# Editing a minibinder against a Prolixibacteraceae lipid-binding protein

A tryptophan on a β-strand marked the site on the target, a lipid-binding protein from Prolixibacteraceae. Its indole ring offered both a broad surface for packing and a hydrogen-bond donor.

Target sequence: MKKYLIYILAFVSIILTSCDEKEDYEQINSQVVDAAGEWWIKFSKTDYETGYFKVLTFNTADDVATEMWISDDGNWKDITFKCPVNISDLTFGGSGLDDINSDVTITVSNGMIEPDAGLSTTGNVTDKISFEISFSDEPGVTYQAIGTRKTGFIEDEH

Starting sequence of the 66-residue minibinder: QSEEYRKNYKKFLEQKKELLKLKDDDSVSKEELKKAAELLIKFFEYNFPGDYYKVNYYELYYFLYE

Predicted starting complex, target first:
């Protein structure tokens, strides 16, 4: 019974448009909403610098204020891992974090989000993100990650 | 148009909440949960094209790894 109910409700949600009554719009606010987003990030180290890659930060299914997913969506190294976050000061980081796409463990250091501290491609004020990241299969190598939150305007895309 | 948008958004949120609660329910297979999640993602993409970032639904791809 539950299996059919879930499947039927998902299908009905896709197919049927209900007649609408006036309802208040309520934005989704995960416990990590202030750290969640889509970012344009450059990764760099000595004699190495990428262009901007889209990177995602988002809540876990448990939706707790102490962790978030970080994923490059396959744009750089194909990494996706859970990372400790402190929403009260917008910092994040941890060591020995498991990548779900490999046997590599990841260390993130000095992660922070600074509201209104970045500029988009066309000069719109947006949030800045920065962190250091290292990988268990590249011992002694640390990448700097610096970027800005996507604004959603087409002229600001990379 | 905007009222239909809000109703569909509320429906998305309710369905997501119910789906994620079932991740620990042994009576529902992980394959069925994955298929339901894929349908719910398609519902979001159809009803909210270009107006929402993937972060609004990205946990639906990864909740089975948790």
């Amino acid at each position: 019974m539950k299996k059919y109910l879930i499947y039927i409700l998902a299908f009905v949600s896709i197919i049927l448009t209900s007649c609408d009554e006036k309802e208040d719009y309520e934005q989704i606010n995960s416990q990590v909403v202030d750290a969640a987003g889509e970012w344009w990030i450059k990764f760099s180290k000595t004699d190495y610098e990428t262009g901007y890659f889209k990177v995602l930060t988002f809540n876990t299914a448990d939706d707790v204020a102490t962790e978030m997913w970080i994923s490059d969506d396959g744009n750089w190294k194909d990494i996706t891992f859970k990372c400790p976050v402190n929403i009260s000061d917008l910092t994040f980081g941890g060591s020995g974090l498991d990548d779900i796409n490999s046997d590599v463990t990841i260390t993130v250091s000095n992660g922070m989000i600074e509201p209104d501290a970045g500029l988009s491609t066309t000069g719109n004020v947006t949030d800045k993100i920065s962190f250091e990241i290292s990988f268990s299969d590249e011992p002694g190598v640390t990448y700097q990650a610096i970027g800005t939150r996507k604004t959603g305007f087409i002229e600001d895309e990379h | 148009q905007s009222e239909e948008y809000r109703k569909n958004y509320k429906k998305f949120l309710e369905q997501k909440k119910e789906l994620l609660k079932l991740k620990d329910d042994d009576s529902v297979s992980k394959e069925e949960l994955k298929k339901a999640a894929e349908l719910l993602i398609k519902f979001f993409e159809y009803n909210f094209p270009g107006d929402y970032y993937k972060v609004n639904y990205y946990e639906l791809y990864y909740f089975l790894y948790e």

Every structure and outcome described here was predicted by a model, and none was measured experimentally.

At the start, the binder's third helix lay across that tryptophan, W69, and the target's L56, F58 and I100. Its first helix reached target Y25, I28 and A61. Each trial edited the running best, and only improvements were carried forward.

## Trial 1: Y65F

With Y65F in place, the binder was predicted to underperform the starting design. Binder Y65, on the third helix, had rested against target I100, and without its hydroxyl the binder could not be placed reliably. Phenylalanine keeps the ring, so that packing did not explain the loss.

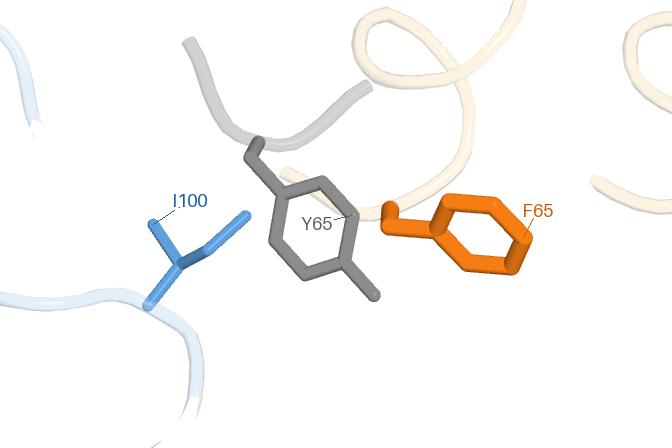
Y65F overlaid on the earlier pose, with the old side chain gray, the new one orange and target I100 blue. Dashes in these pictures mark polar contacts in a single prediction; the text goes by what most predictions agree on, which may be fewer bonds.

## Trial 2: L22Q

Once L22Q was made, the modelled interaction was undermined. Binder L22, on the first helix, had no consistent target partner, yet the pose became uncertain. A polar glutamine may have disturbed the binder's own packing.

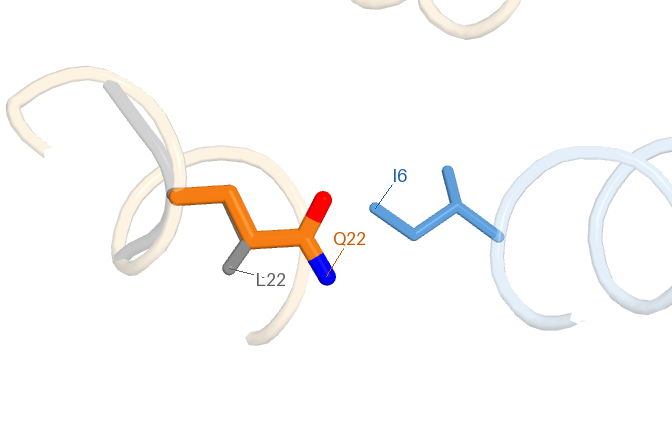
L22Q overlaid on the earlier pose, with target I6.

## Trial 3: V28E

The computed interface for V28E was likely worse than that of the running best. The binder's loop valine had only grazed target K3. Glutamate might have paired with that lysine, but no dependable pose emerged, and the cause remained unclear.

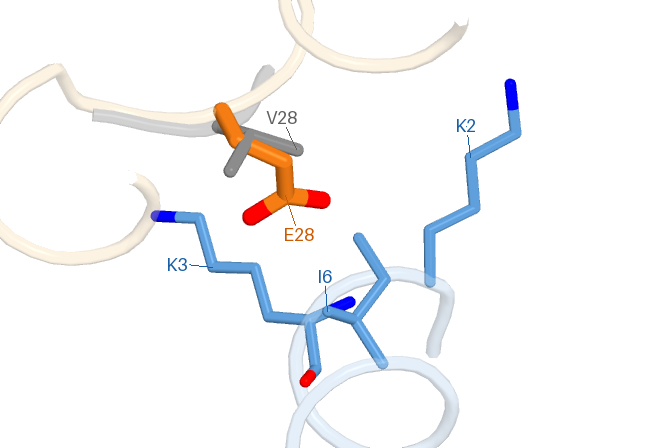
V28E overlaid on the earlier pose, with target K2, K3 and I6.

## Trial 4: F43H

Per the model, F43H probably did not alter affinity. This second-helix position lost its packing against target S13, while the binder shifted and brought its K23 against target A61. The phenylalanine contact seemed dispensable, but the edit was not kept.

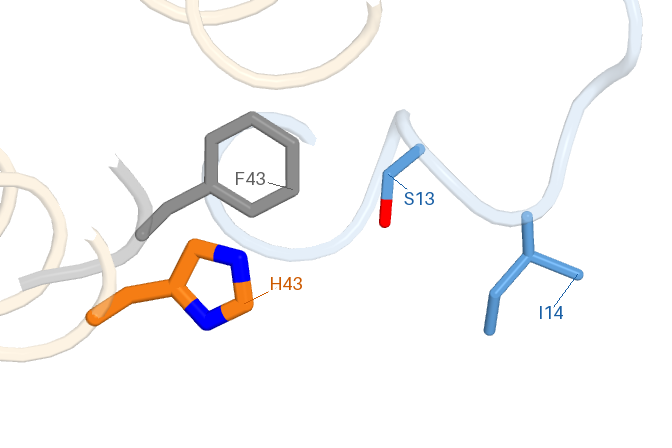
F43H with target S13 and I14.

## Trial 5: E14D, F43Y and E59S

With E14D, F43Y and E59S in place, the binder was predicted to outbind the running best, and all three were kept. Binder E59 had hydrogen-bonded to target N59, whereas serine settled against target T60 and A61. Neither D14 nor Y43 of the binder made a lasting contact. The pose shifted, separating binder K54 from the like-charged target K54. A smaller residue at 59 may have fitted the target loop better, although no edit was isolated.

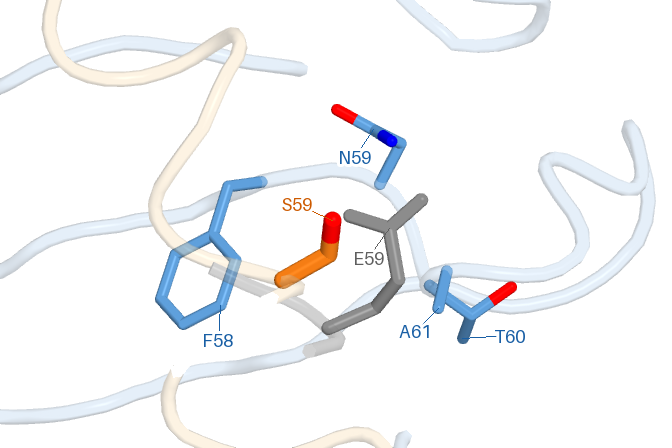
E59S with target F58, N59, T60 and A61.

## Trial 6: V55H and Y62I

Once V55H and Y62I were made, the predicted interaction was severely undermined. Binder V55 had sat against target G37, and binder Y62 had spanned target F58, W69, T80 and I100. No credible pose remained. Histidine may have crowded the strand, isoleucine may have covered too little of the hydrophobic patch, or both.

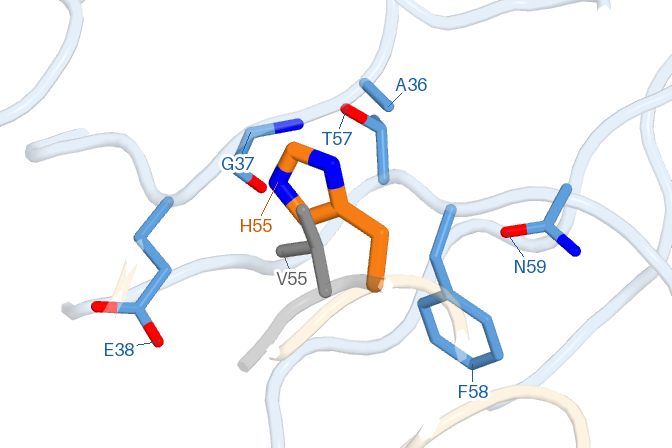
V55H with target G37, E38, F58 and N59.

## Trial 7: R6D, K17Y and K54Y

The modelled interface for R6D, K17Y and K54Y was likely poorer than that of the running best. Binder R6 had leaned on target Y25, which aspartate only brushed, and position 54 lost its faint contact with target E38. In the shifted pose, binder Y17 and N56 hydrogen-bonded to target D63 and N59, respectively, but binder Y9 lost its bond to the backbone of target I28. The new bonds apparently did not repay the losses.

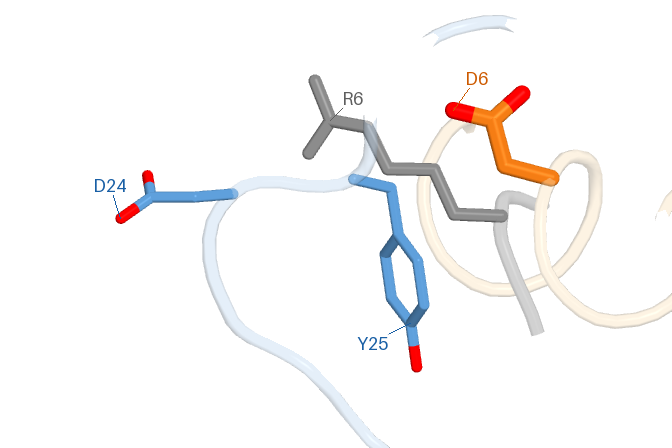
R6D with target D24 and Y25.

## Trial 8: V55G

Per the model, V55G probably boosted affinity, and it was carried forward. Glycine gave up valine's packing against target G37 and only skimmed target F58 and N59. Binder Y9 lost its backbone hydrogen bond, but binder Y53 now packed against and bonded to target S30, and binder K16 reached target A61. Glycine usually costs helix stability, but here removing the side chain may have let its neighbours approach.

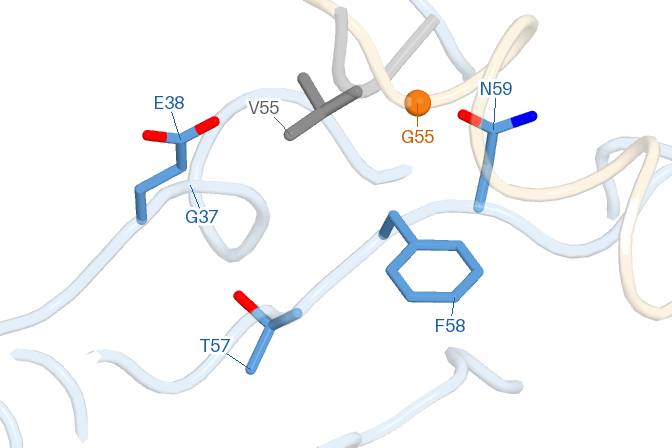
V55G with target G37, F58 and N59.

## Trial 9: Y5F and S59A

With Y5F and S59A in place, the binder was expected to outbind the running best, and both were retained. Binder Y5 had lacked a stable partner, whereas phenylalanine met target I28. Alanine kept serine's contact with target A61 but not T60. Binder Y9 and K16 bonded to the backbones of target I28 and A61, respectively, and binder Y53 reached target N29. Each edit removed a hydroxyl beside a nonpolar partner, a plausible benefit, but their contributions could not be separated.

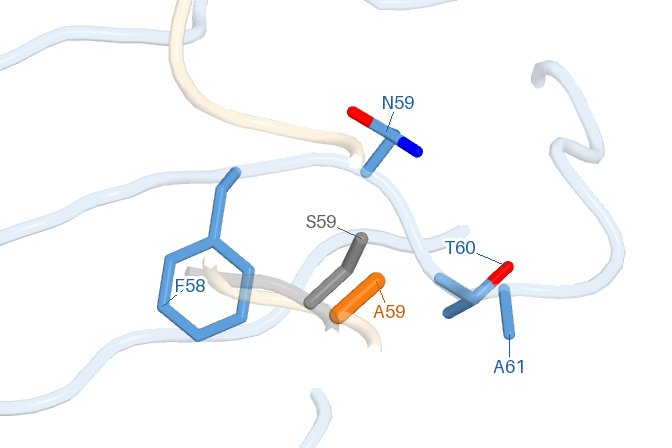
S59A with target F58, N59, T60 and A61.

## Trial 10: S2A, R6K and K10T

Once S2A, R6K and K10T were made, the computed interaction was weakened. Binder position 2 stayed unengaged, while positions 6 and 10 let go of target Y25 and D24. The pose moved, breaking binder Y9's bond to target I28. The shorter side chains may have lacked the reach for this acidic loop.

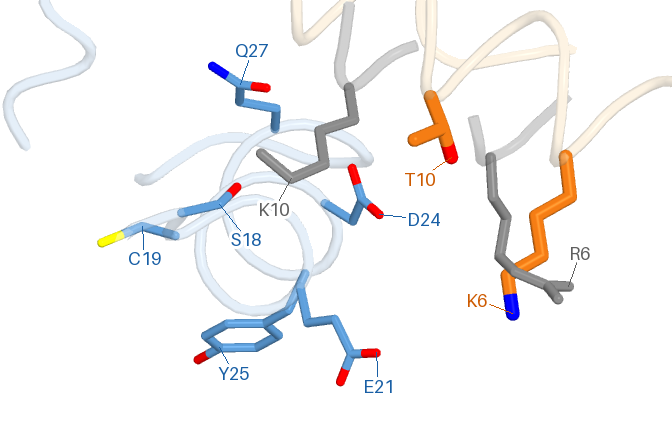
K10T and R6K with target E21, D24, Y25 and Q27.

## Trial 11: K54F

The predicted interface for K54F was likely worse than that of the running best. The lysine had lightly touched target E38, but phenylalanine found no regular partner. Binder Y53 moved from target N29 to G37 and E38, and binder F5's packing and Y9's bond at target I28 were lost. A positive charge may have suited the nearby glutamate better than a ring.

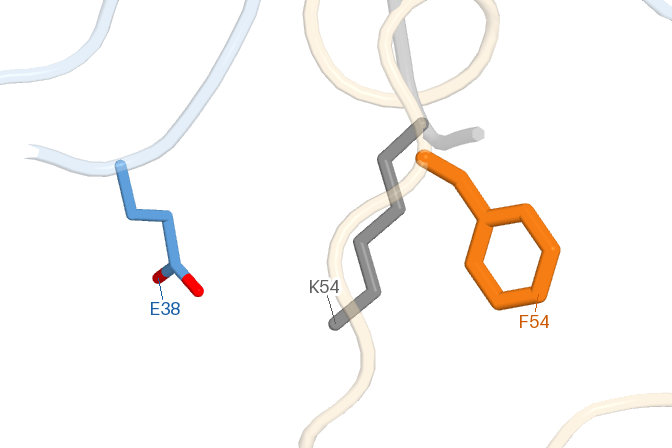
K54F with target E38.

## Trial 12: R6N, K54R and Y58V

Per the model, R6N, K54R and Y58V together probably lowered affinity sharply. Binder R6 had met target Y25, and binder K54 had grazed target E38. Binder Y58 had hydrogen-bonded to that glutamate while covering target L56 and F58. The variant could not be placed with confidence. Losing the tyrosine was a plausible cause, though this trial could not single it out.

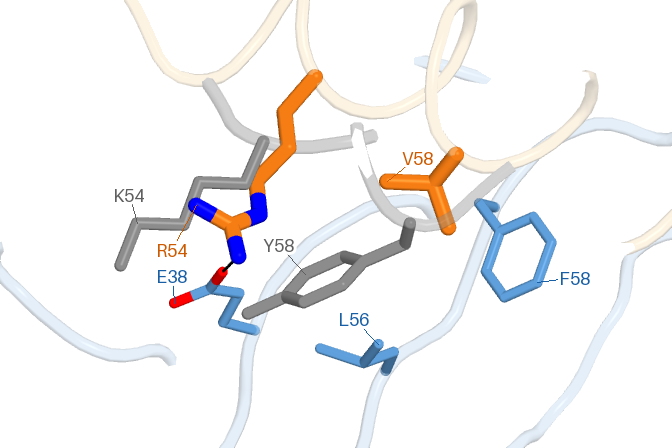
Y58V and K54R with target E38, L56 and F58.

## Trial 13: F5S and S27A

With F5S and S27A in place, the binder was predicted to fall far short of the running best. Serine lost the phenylalanine's contact with target I28. Binder position 27 exchanged a backbone hydrogen bond to target K2 for packing against target Y4. As the pose shifted, binder Y9 and E66 lost bonds to the backbones of target I28 and D62. Removing a hydrophobic anchor may have loosened the first helix, but S27A could also have contributed.

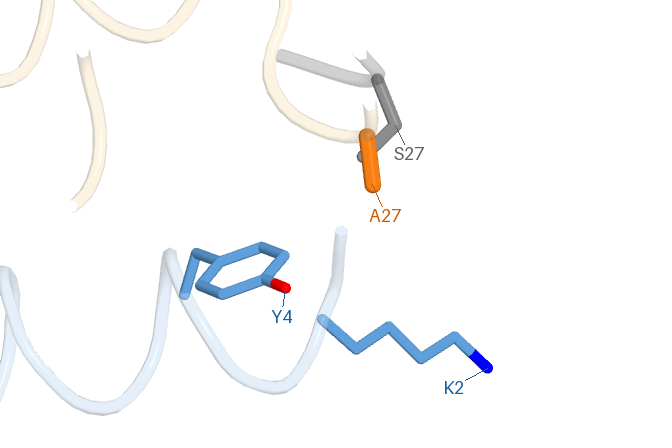
S27A with target K2 and Y4.

## Trial 14: Y58N

Once Y58N was made, the modelled interaction was greatly weakened. Asparagine still touched target F58 but lost target L56 and the hydrogen bond to target E38. Contacts with target I28 and N29 also lapsed. Tyrosine apparently supplied both a ring to cover the strand and the length to reach the glutamate.

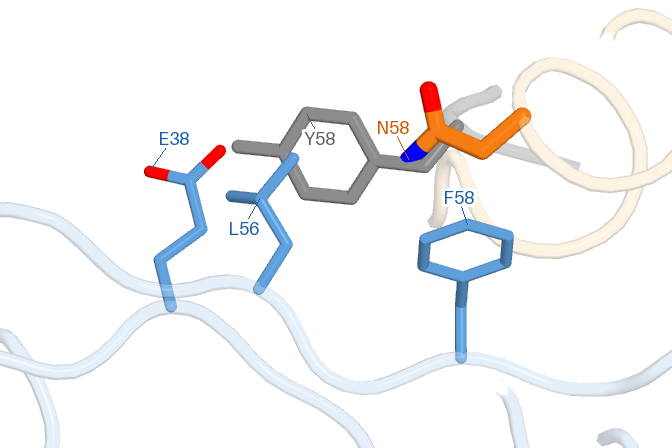
Y58N with target E38, L56 and F58.

## Trial 15: L20P

The computed interface for L20P was likely far worse than that of the running best. Binder L20 had rested on target A61, and the variant had no reliable pose. Proline lacks a backbone hydrogen-bond donor and probably disrupted the first helix.

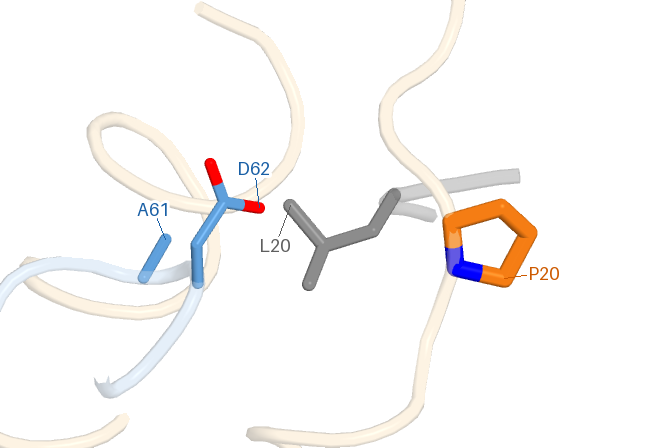
L20P overlaid on the earlier pose, with target A61 and D62.

## Trial 16: E66Y

Per the model, E66Y probably lowered affinity greatly. The binder's terminal glutamate had nestled against target T60, A61 and W69, hydrogen-bonding to the tryptophan and to the backbone of target A61 and D62. With tyrosine, no convincing pose remained. Those bonds seemingly outweighed any repulsion between the glutamate and target D62.

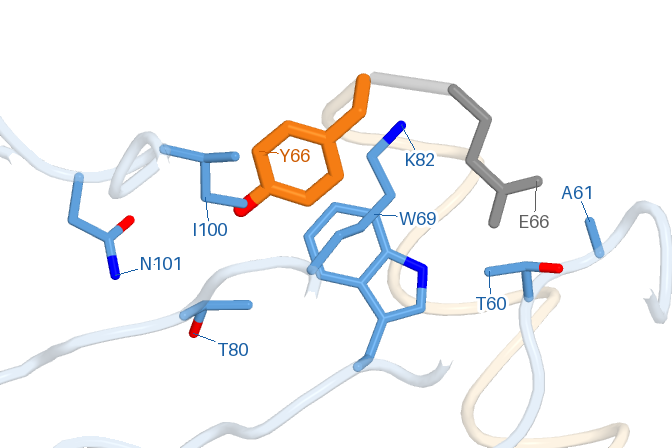
E66Y overlaid on the earlier pose, with target T60, A61 and W69.

## Trial 17: K23R

With K23R in place, the binder was predicted to outbind the running best, and the edit was kept. Binder K23, on the first helix, had no persistent partner, whereas arginine formed a salt bridge with target D62, perhaps through its longer reach. Binder K11 and Q15 also gained contacts with target S18 and I15, respectively.

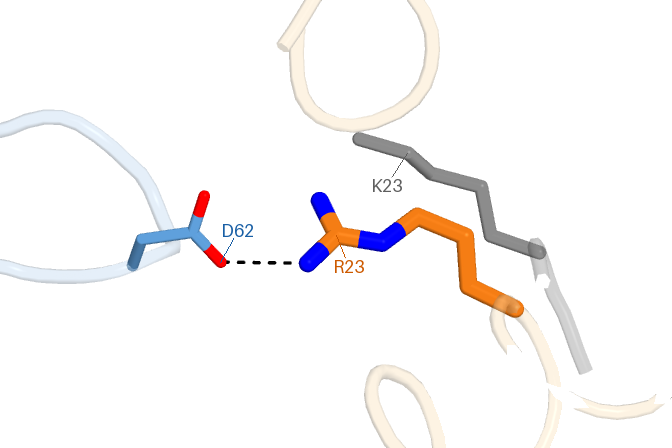
K23R with target D62.

## The design with Y5F, E14D, K23R, F43Y, V55G and E59A

The overall best design came from trial 17. It had a confidently modelled interface and was predicted to bind far better than the start.

Final sequence: QSEEFRKNYKKFLDQKKELLKLRDDDSVSKEELKKAAELLIKYFEYNFPGDYYKGNYYALYYFLYE

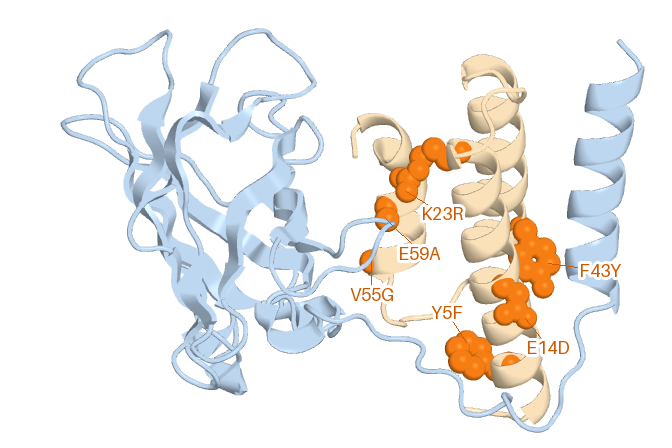
The final complex, with the target pale blue, the binder pale orange and side chains that differ from the start as orange spheres.

## What the target wanted from a binder

The predictions favored tyrosines along the binder's third helix: Y58 over target L56 and F58 with a bond to E38, and Y62 and Y65 against target W69 and I100. Single edits supported Y58 and Y65, while Y62 was changed only alongside another edit. Small residues were preferred nearby, with glycine at 55 and, less certainly, alanine at 59. Binder Y53 and N56 added hydrogen bonds to target N59, and a glutamate at 66 tied the binder's end to target W69 and the adjacent loop.

On the first helix, the favored design placed aromatic F5 and Y9 against target I28, L20 against target A61, and arginine at 23 beside target D62. The predictions disfavored proline at binder position 20, glutamine at 22, glutamate at 28, rings at 54 or 66, shorter side chains at 58 and removal of the hydroxyl at 65. Every variant that replaced binder R6 also fared worse, though always in company with other edits.